Side-chain replacements in a nanobody directed at a winged helix-turn-helix protein

The target is a winged helix-turn-helix domain-containing protein from unclassified Nocardioides.

Target sequence, possibly a single domain of the protein: MIEVQDIRLDPVSRRTWRGSKEVVLSRKEFDLVQALMERAGRVVSRDELMREVWHTTFWTSSKTIDVHLGWVRRKLGDDSRHPRLITTIRGEGLRFETEDHSN

Starting nanobody, numbered sequentially along the chain: QVQLVETGGGLVQAGGSLRLSCAASGNINSFFTLGWYRQAPGKQRELVAAILVSGRIDYADSVQGRFTISRDNAKNAVYLQMNSLTPEDTAVYFCNAQTLRISSSGSSSNYWGQGTQVTVSS

Predicted complex (target, then binder):
């Protein structure tokens, strides 16, 4: 069981919670969240995410990640303009925040 | 709480090897991501290697194939075997432990050692 902020994720059961409420993620959404949460506080490059989640090294990768990130943000209650959970670091990648800096 | 102490740094000639050790006081079991970072003069601290909670291992591209991170749970220790060293590996190396806790928010537990100097001469 992995917990960062109010998000809990269980790699064995593949279940996810926001606070006390279970959140249903697709297979790729779950893998994306897990890859980021395990590396919380570090910027994870889009290339690394494509290798880890989609098992590919080239092509069309960045749009796939962005689409899934949008779905994940909606389901976890994150906001791309003022993210508390997943920050986009332009030109570098994504970071799962260890603390809520939106306060 | 966790305290980390690095040992094993020093001066080595290019092509040589060093083994860094990080002794932890406290429990660094299955809820910690364990890692080594380094900082060269005038540069930002960068990841060298990490053992994730899942057991997966991340390496910086610049050290892939030359460095090996490992842990010994019985000794509460983390190691970095550094082979084929070059002057570009010269930096202060820091041990890091970060907890991914099950039930608590409020105290992000990211622990750092004080660092150990590695100097690789040409």
């Amino acid at each position: 069981m992995i917990e960062v902020q109010d998000i809990r994720l269980d790699p064995v059961s593949r279940r996810t919670w926001r606070g006390s409420k279970e959140v249903v993620l697709s297979r790729k959404e779950f893998d994306l969240v897990q890859a980021l949460m395990e590396r919380a506080g570090r910027v994870v490059s889009r290339d690394e995410l494509m290798r880890e989640v989609w098992h590919t090294t080239f092509w069309t990768s960045s749009k796939t990640i962005d689409v899934h990130l949008g779905w994940v943000r909606r389901k976890l209650g994150d906001d791309s303009r003022h993210p508390r959970l997943i920050t986009t670091i332009r030109g570098e990648g994504l970071r799962f925040e260890t603390e809520d800096h939106s306060n | 709480q966790v305290q980390l102490v690095e040992t094993g740094g020093g001066l080595v000639q290019a092509g040589g090897s060093l083994r860094l050790s990080c002794a932890a006081s406290g429990n660094i079991n299955s809820f910690f991501t364990l890692g080594w970072y380094r900082q060269a003069p005038g540069k930002q601290r960068e990841l060298v290697a990490a053992i994730l909670v899942s057991g997966r291992i991340d390496y910086a591209d610049s050290v892939q194939g030359r460095f090996t991170i490992s842990r010994d749970n019985a000794k509460n220790a983390v190691y970095l075997q550094m082979n084929s060293l070059t002057p570009e590996d010269t930096a202060v190396y820091f041990c890091n432990a970060q907890t991914l806790r099950i039930s608590s928010s409020g105290s992000s537990s990211n622990y750092w050692g004080q660092g150990t100097q590695v100097t690789v001469s040409s």

Every structure and every effect on binding described here comes from computation, with no experimental measurement behind it.

1. The first candidate carries L100I+R101H in the binder's CDR3. Leu100 packs against the target's Ile2 and Glu38, while Arg101 forms a backbone-to-backbone hydrogen bond with target Glu3. The pair is expected to lower affinity, and the starting design is kept. Both new residues bond to the Glu3 backbone, but Ile100 packs only against Ile2, and the binder's framework Leu47 loses contact with target Arg42. The reduced packing may explain the decline.

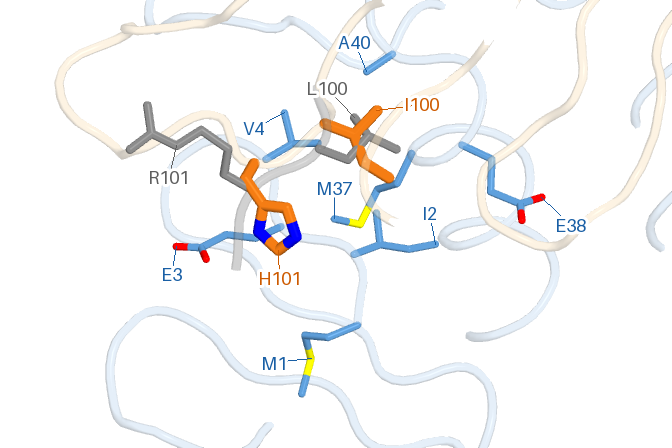
L100I+R101H near target Ile2, Glu3 and Glu38, with old side chains in gray, new ones in orange and target residues in blue. Throughout, dashed lines are the polar contacts of just the one model drawn; a bond that most other predictions lack is treated as absent in the text.

2. N29S+L100I changes CDR1 Asn29, which has no stable contact with the target, and again replaces the leucine lying against target Ile2 and Glu38. Taken together, these replacements appear to strongly disfavor predicted binding, and neither is retained. The candidate cannot be placed reliably on the target, so there are no new contacts to explain the loss.

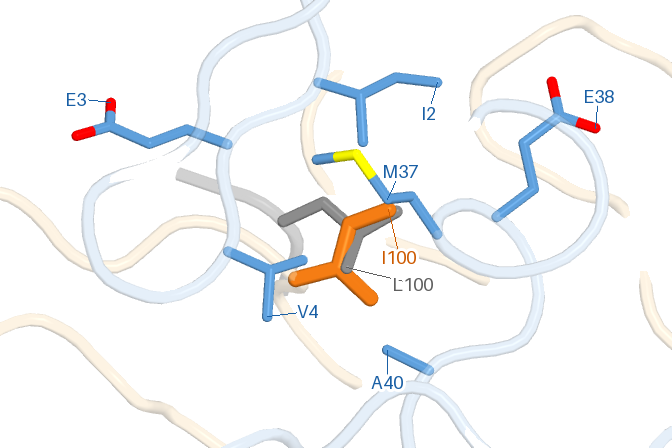
L100I beside target Ile2, Glu3 and Glu38.

3. In R56K+S103K, CDR2 Arg56 starts with a salt bridge to target Glu52 but also lies near the like-charged target Arg39; CDR3 Ser103 has no lasting contact. The pair seems to enhance predicted affinity, and this candidate becomes the best design so far. Lys56 preserves the salt bridge without the close approach to Arg39, and Lys103 only grazes target Gln5. Relief of repulsion is a plausible cause, although the two replacements are not separated.

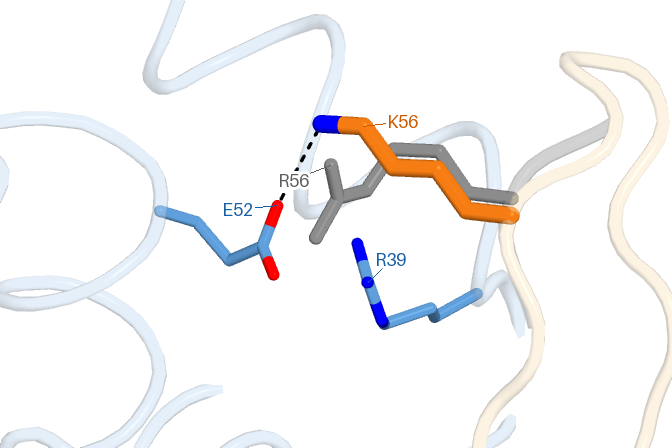
R56K with target Arg39 and Glu52.

4. T33N+G106R alters CDR1 Thr33, in marginal contact with target Glu38, and CDR3 Gly106, which has no steady partner. When the pair is introduced into the best design so far, predicted binding improves, and both replacements are carried forward. Asn33 hydrogen-bonds to the backbone of Glu38, while the binder's Ser54 gives up its backbone hydrogen bond to that residue. Arg106 makes no stable contact, so the longer reach of the asparagine amide is the more visible explanation.

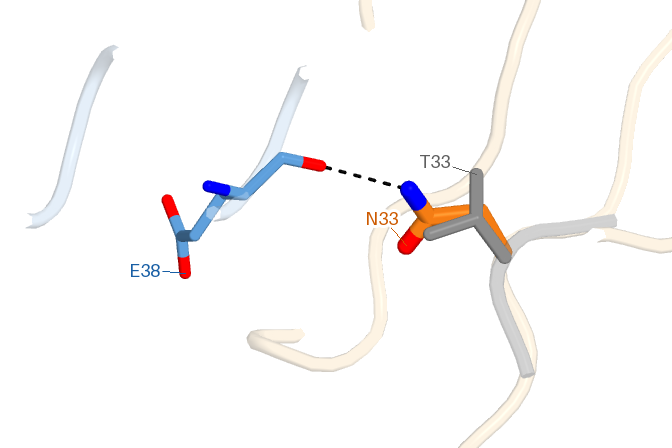
T33N next to target Glu38.

5. The next candidate is F31Y+N33H+D58E+L100Y. Phe31 brushes target Met1, Asn33 bonds to the Glu38 backbone, and CDR2 Asp58 forms salt bridges with target Arg39 and Arg42. Leu100 packs against Ile2 and Glu38 and now also bonds to the Glu3 backbone. The combination is likely a major setback for predicted binding and is discarded. No dependable complex emerges. Each new side chain is larger than its predecessor, so crowding is possible, but no single one can be blamed.

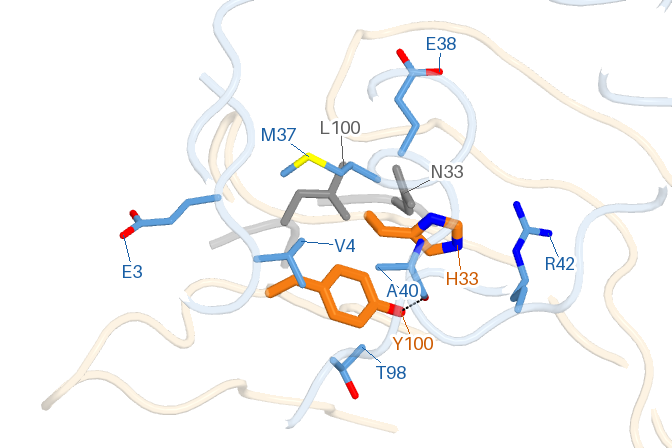
L100Y and N33H among target Glu3, Glu38, Ala40 and Arg42.

6. L100I+R101H returns, this time alongside Lys56 and Asn33. Leu100 has the contacts just described, while Arg101 only skims target Met1 and Glu3. Here the pair is expected to leave affinity about intact, and the best design so far is unchanged. Ile100 loses the packing against Glu38, but His101 hydrogen-bonds to the Met1 backbone and binder Lys56 gains a salt bridge with Glu38. These changes may cancel, and the contrast with the first candidate suggests that the surrounding residues matter.

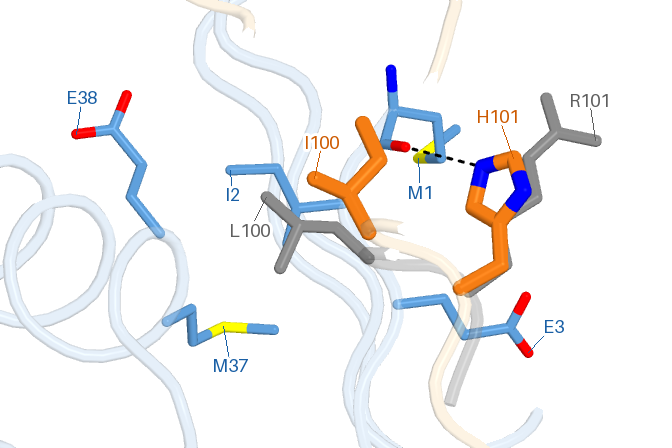
L100I+R101H with target Met1, Ile2, Glu3 and Glu38.

7. L52Q+L100P replaces two leucines, CDR2 Leu52 resting on target Arg39 and Leu100 resting on Ile2 and Glu38. As a pair, they appear to weigh heavily against predicted binding and are not adopted. The binder's position becomes uncertain. Glutamine puts a polar group at a packing site, and proline restricts the backbone and lacks an amide hydrogen, which could disturb the pairing with target Glu3.

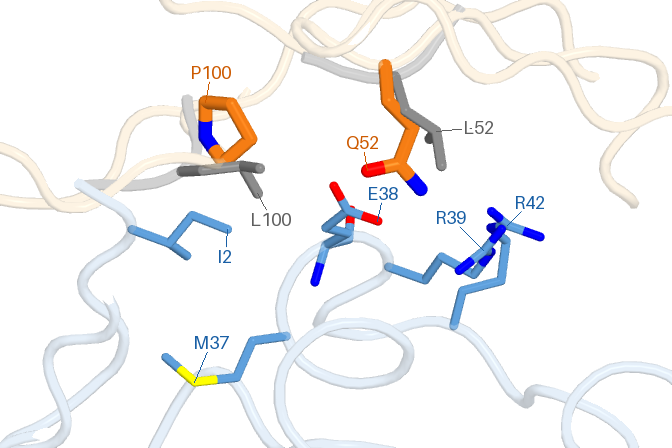
L100P+L52Q laid onto the earlier design's pose, near target Ile2, Glu38 and Arg39.

8. L52F+L100F exchanges the same leucines, with their contacts to target Arg39, Ile2 and Glu38, for aromatic residues. This seems to diminish predicted affinity sharply, and the leucines stay. The model finds no convincing binding arrangement. Since both positions remain hydrophobic, the size or rigidity of a ring is the likelier difficulty at one or both sites.

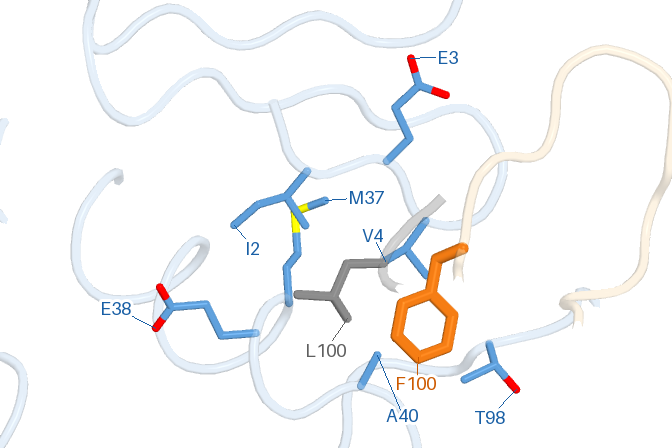
L100F near target Ile2, Val4 and Glu38.

9. K56M+L100A changes the lysine that pairs with target Glu52 and the leucine that spans Ile2 and Glu38. When these replacements enter the best design so far, predicted binding declines steeply, and they are dropped. Met56 packs against Glu52 but has no charge for a salt bridge. Ala100 retains the Ile2 contact and the Glu3 backbone bond without reaching Glu38. The lost charge pair and the smaller packing surface may both contribute.

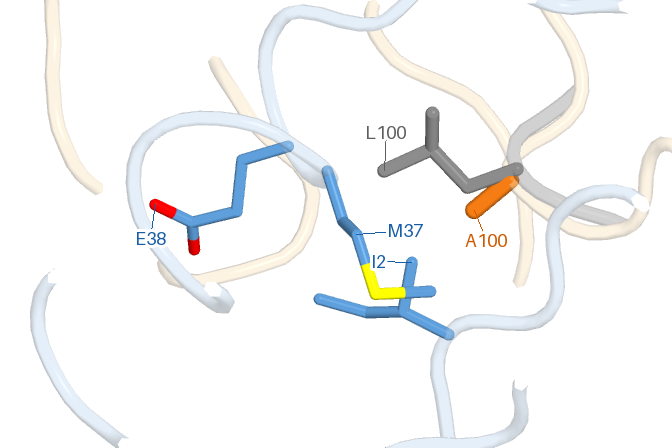
L100A with target Ile2, Met37 and Glu38.

10. N33Y+L52Y+D58V+R101Y touches all three CDRs. Asn33 bonds to the target's Glu38 backbone, Leu52 lies against Arg39, Asp58 bridges Arg39 and Arg42, and Arg101 lightly contacts Met1 and Glu3. The set is likely a severe setback for predicted affinity and is rejected. It yields no trustworthy docked structure. Valine cannot balance the two arginines, and the tyrosines may be hard to accommodate, though these effects cannot be disentangled.

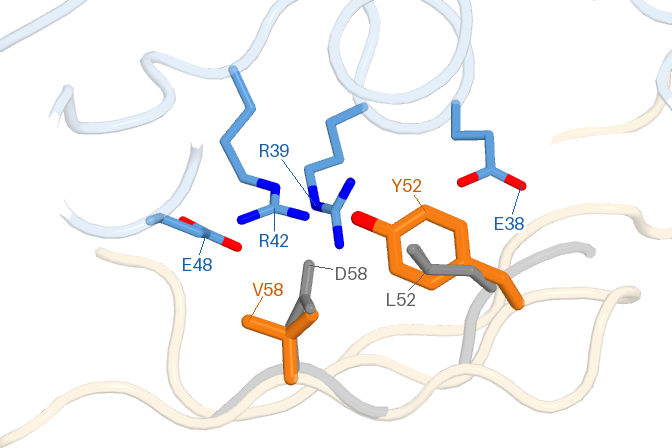
L52Y and D58V laid onto the earlier design's pose, beside target Glu38, Arg39, Arg42 and Glu48.

11. S54W+L100W places tryptophan at CDR2 Ser54, which hydrogen-bonds to target Glu38, and at Leu100, which packs against Glu38 and Ile2. The pair is expected to lower affinity greatly and is not kept. How this candidate would sit on the target is unresolved. Both original residues meet the same helical glutamate, and there may be too little room around it for such large rings.

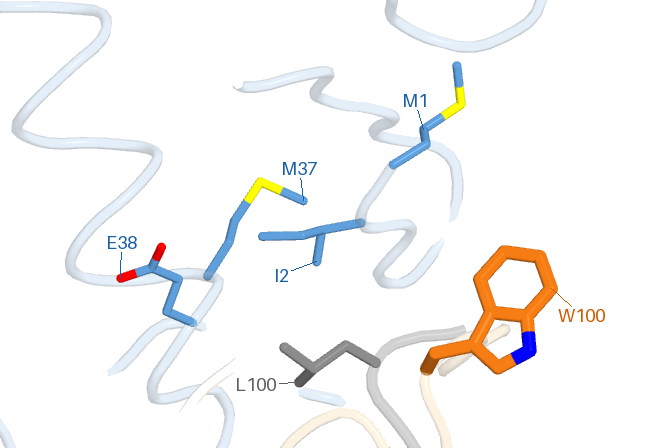
L100W near target Met1, Ile2 and Glu38.

12. F31G+D58Y removes the phenylalanine that brushes target Met1 and the aspartate that bridges Arg39 and Arg42 while lying near the like-charged Glu48. Together, the replacements appear to disfavor predicted binding by a wide margin, so both are abandoned. Gly31 has no steady contact, and Tyr58 packs against Glu48 with neither salt bridge remaining. Those bridges probably outweigh any relief of repulsion from Glu48, although glycine might also loosen CDR1.

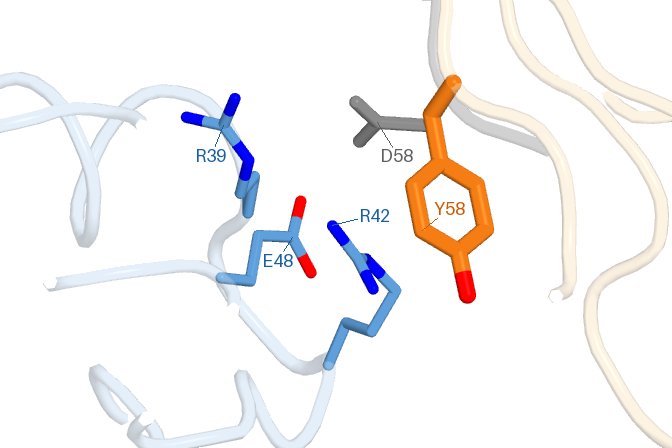
D58Y with target Arg39, Arg42 and Glu48.

13. S54P+L100Y again alters the serine bonded to target Glu38 and the leucine packed against Ile2 and Glu38. It seems to diminish predicted affinity considerably, leaving the best design so far in place. No credible complex is obtained. Proline removes the hydroxyl and could reshape CDR2, while tyrosine may share a problem of fit with the other aromatic residues tried at position 100.

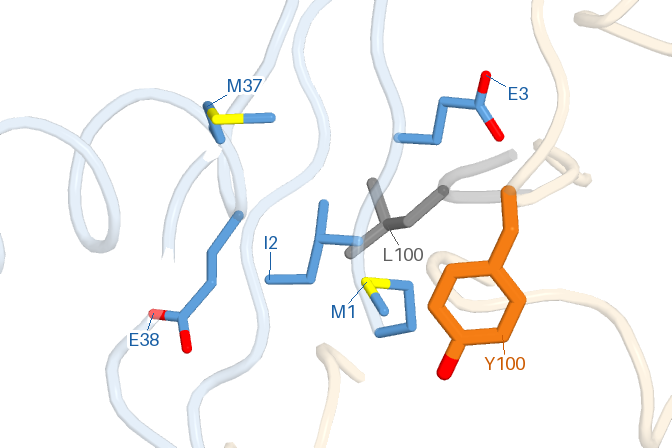
L100Y beside target Ile2, Glu3 and Glu38.

14. Q98S+I102V shortens two CDR3 side chains. Gln98 hydrogen-bonds to the backbone of target Ala40; Ile102 pairs through its backbone with Glu3 and Gln5 and packs against the target's Val4 and Thr98. With both replacements introduced, predicted binding declines markedly, and neither is carried forward. Ser98 no longer reaches the target, and Val102 keeps the backbone bonds but loses the packing. Binder Lys56 gains a salt bridge with Glu38, apparently too little to offset the lost side-chain contacts.

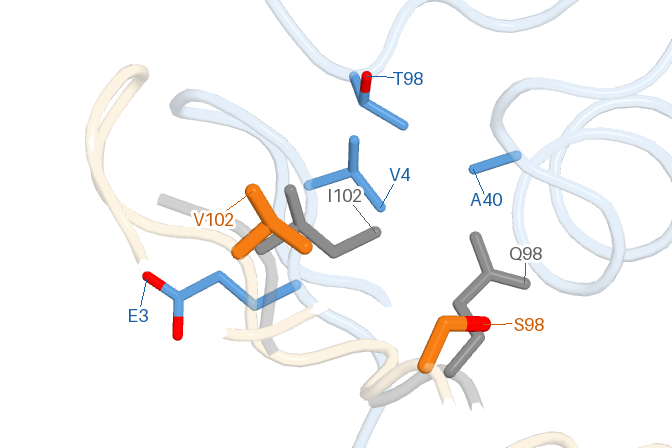
I102V+Q98S among target Glu3, Val4, Ala40 and Thr98.

15. K56N+L100S puts neutral polar residues in place of the lysine paired with target Glu52 and the leucine against Ile2 and Glu38. This is likely a setback for predicted binding, and the candidate is set aside. Asn56 trades the salt bridge for a hydrogen bond to Glu38, while Ser100 retains only the backbone bond with Glu3. The new hydrogen bond may be why the loss is milder than with K56M+L100A.

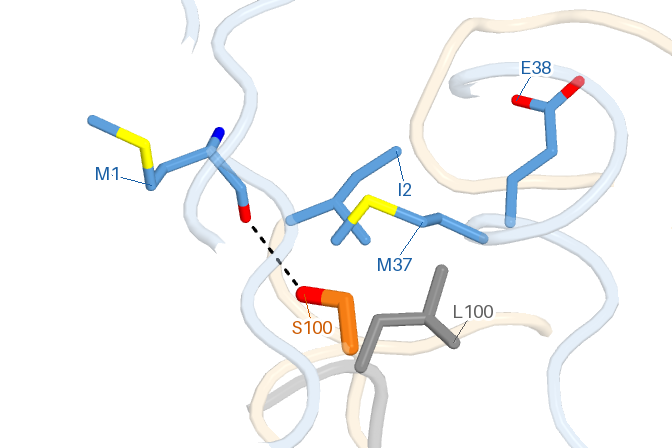
L100S with target Ile2, Met37 and Glu38.

16. L100I+R101H+K103T+S109N is confined to CDR3. Leu100 packs against target Ile2 and Glu38, Arg101 skims Met1 and Glu3, Lys103 by now packs against Glu3 and forms a salt bridge with it, and Ser109 has no stable contact. The set is expected to raise affinity and becomes the best design so far. Ile100 keeps only its Glu3 backbone bond, His101 makes slight contacts, Thr103 packs against Glu3, and Asn109 has no steady partner. In CDR2, Lys56 gains a salt bridge with Glu38 as Ser54 loses its hydrogen bond to it. The contacts do not readily explain the gain, but since L100I+R101H alone was neutral in this background, K103T, S109N or both seem to be required.

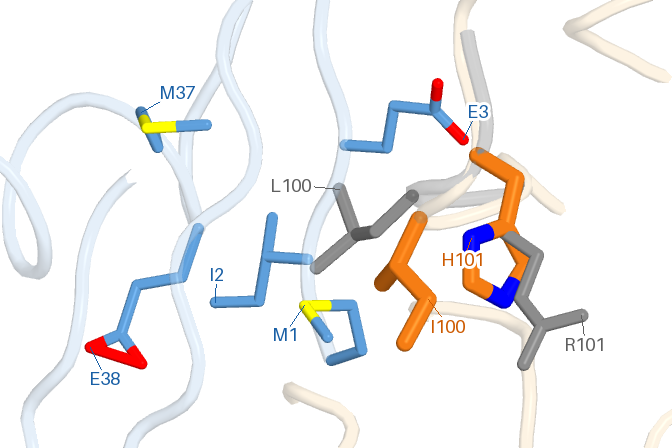
L100I and R101H near target Met1, Ile2, Glu3 and Glu38.

17. L52T+D58P acts on CDR2, where Leu52 now packs against target Glu38 and Arg39, and Asp58 bridges Arg39 and Arg42. Taken as a pair, the replacements appear highly unfavorable to predicted binding and are discarded. The binder no longer settles into a well-defined position. Threonine offers less hydrophobic surface, and proline removes the negative charge, so both may weaken the hold on Arg39.

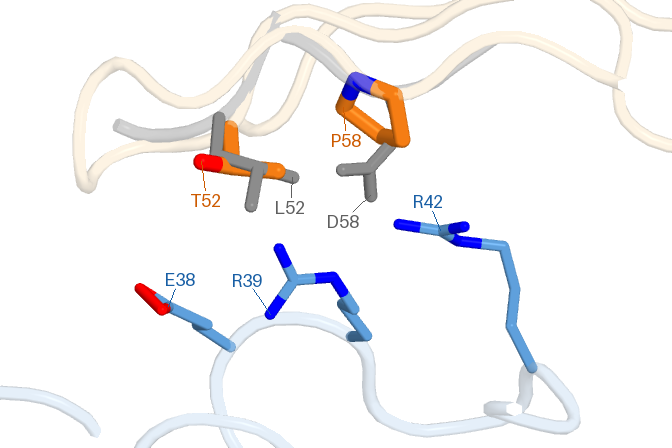
L52T+D58P laid onto the earlier design's pose, with target Glu38, Arg39 and Arg42.

18. N33T+K56R+I100L+H101R restores four starting residues. Asn33 bonds to the target's Glu38 backbone, Lys56 bridges Glu38 and Glu52, Ile100 bonds to the Glu3 backbone, and His101 grazes Met1 and Glu3. The reversion seems to diminish predicted affinity substantially and is not retained. Leu100 recovers its packing and Ser54 its bond to Glu38, but Thr33 hardly contacts Glu38, and Arg56 bridges only Glu52 while again approaching Arg39. This supports the value of Asn33 and Lys56 without isolating either.

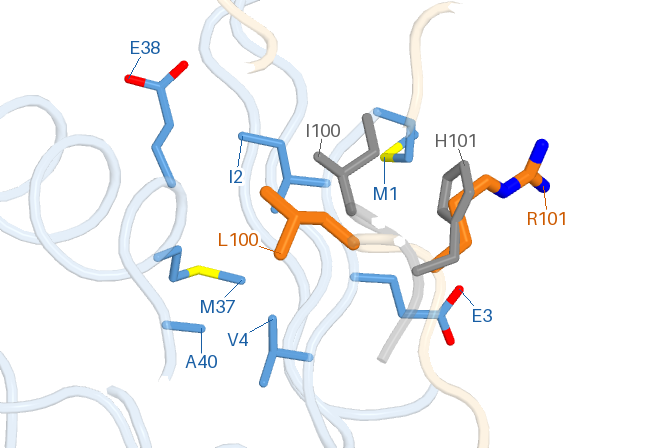
I100L and H101R beside target Met1, Ile2, Glu3 and Glu38.

19. N33L+D58N+I102L+T103H changes the asparagine bonded to the target's Glu38 backbone and the aspartate bridging Arg39 and Arg42. It also replaces Ile102, which contacts Glu3, Val4, Gln5 and Thr98, and Thr103, which rests on Glu3. When these are introduced into the best design so far, predicted binding falls sharply, and the set is rejected. The modelled complex is too uncertain to interpret. Leu33 cannot make a side-chain hydrogen bond and Asn58 is uncharged, which offers two possible causes.

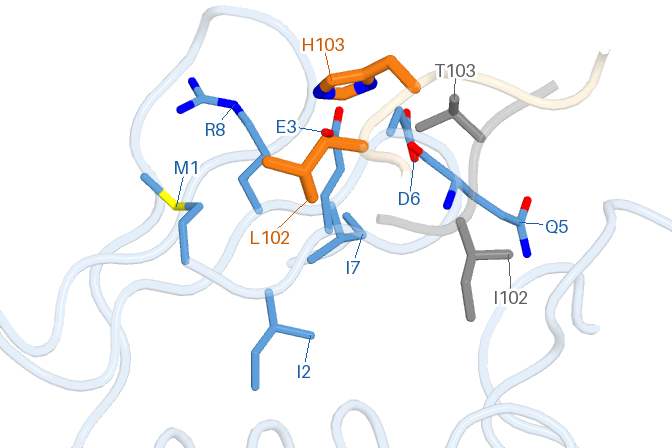
I102L and T103H laid onto the earlier design's pose, near target Glu3, Gln5 and Asp6.

The best design overall is candidate 16, which differs from the start by T33N+R56K+L100I+R101H+S103T+G106R+S109N. Its interface is modelled with confidence, and it is predicted to bind far better than the starting nanobody.

Final sequence: QVQLVETGGGLVQAGGSLRLSCAASGNINSFFNLGWYRQAPGKQRELVAAILVSGKIDYADSVQGRFTISRDNAKNAVYLQMNSLTPEDTAVYFCNAQTIHITSSRSSNNYWGQGTQVTVSS

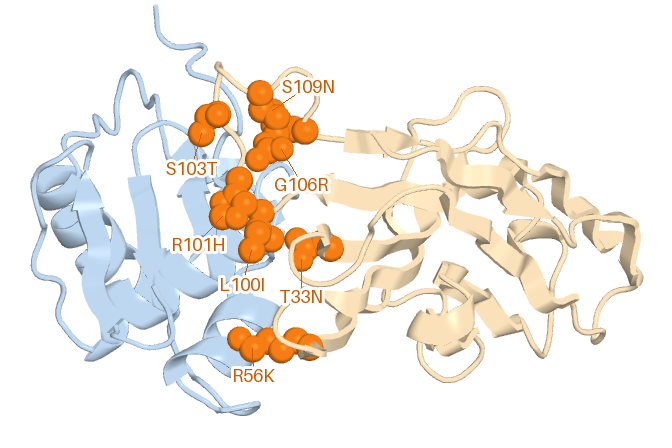
The whole final complex, with the target in pale blue, the binder in pale orange and side chains that differ from the start as orange spheres.

The predictions favor a binder that engages two neighboring parts of this target, although every candidate combines replacements and individual preferences remain inferences. At the charged surface around target Glu38, Arg39, Arg42 and Glu52, they favor aspartate at binder position 58 to bridge the arginines, and lysine at 56 to reach the glutamates without approaching Arg39. Leucines at 47 and 52 supply packing, while the amides of Asn33 and Gln98 reach the target backbone at Glu38 and Ala40.

Along the target's N-terminal strand, the predictions favor backbone pairing from binder positions 100 and 102. Position 100 suits leucine or isoleucine, depending on its neighbors; isoleucine at 102 covers target Val4 and Thr98; and threonine at 103 suffices against Glu3. The changes to avoid, each seen only in candidates with weaker predicted binding, are loss of charge at 56 or 58, aromatic rings or proline at 54 or 100, replacement of Leu52, and shorter side chains at 98, 100 or 102.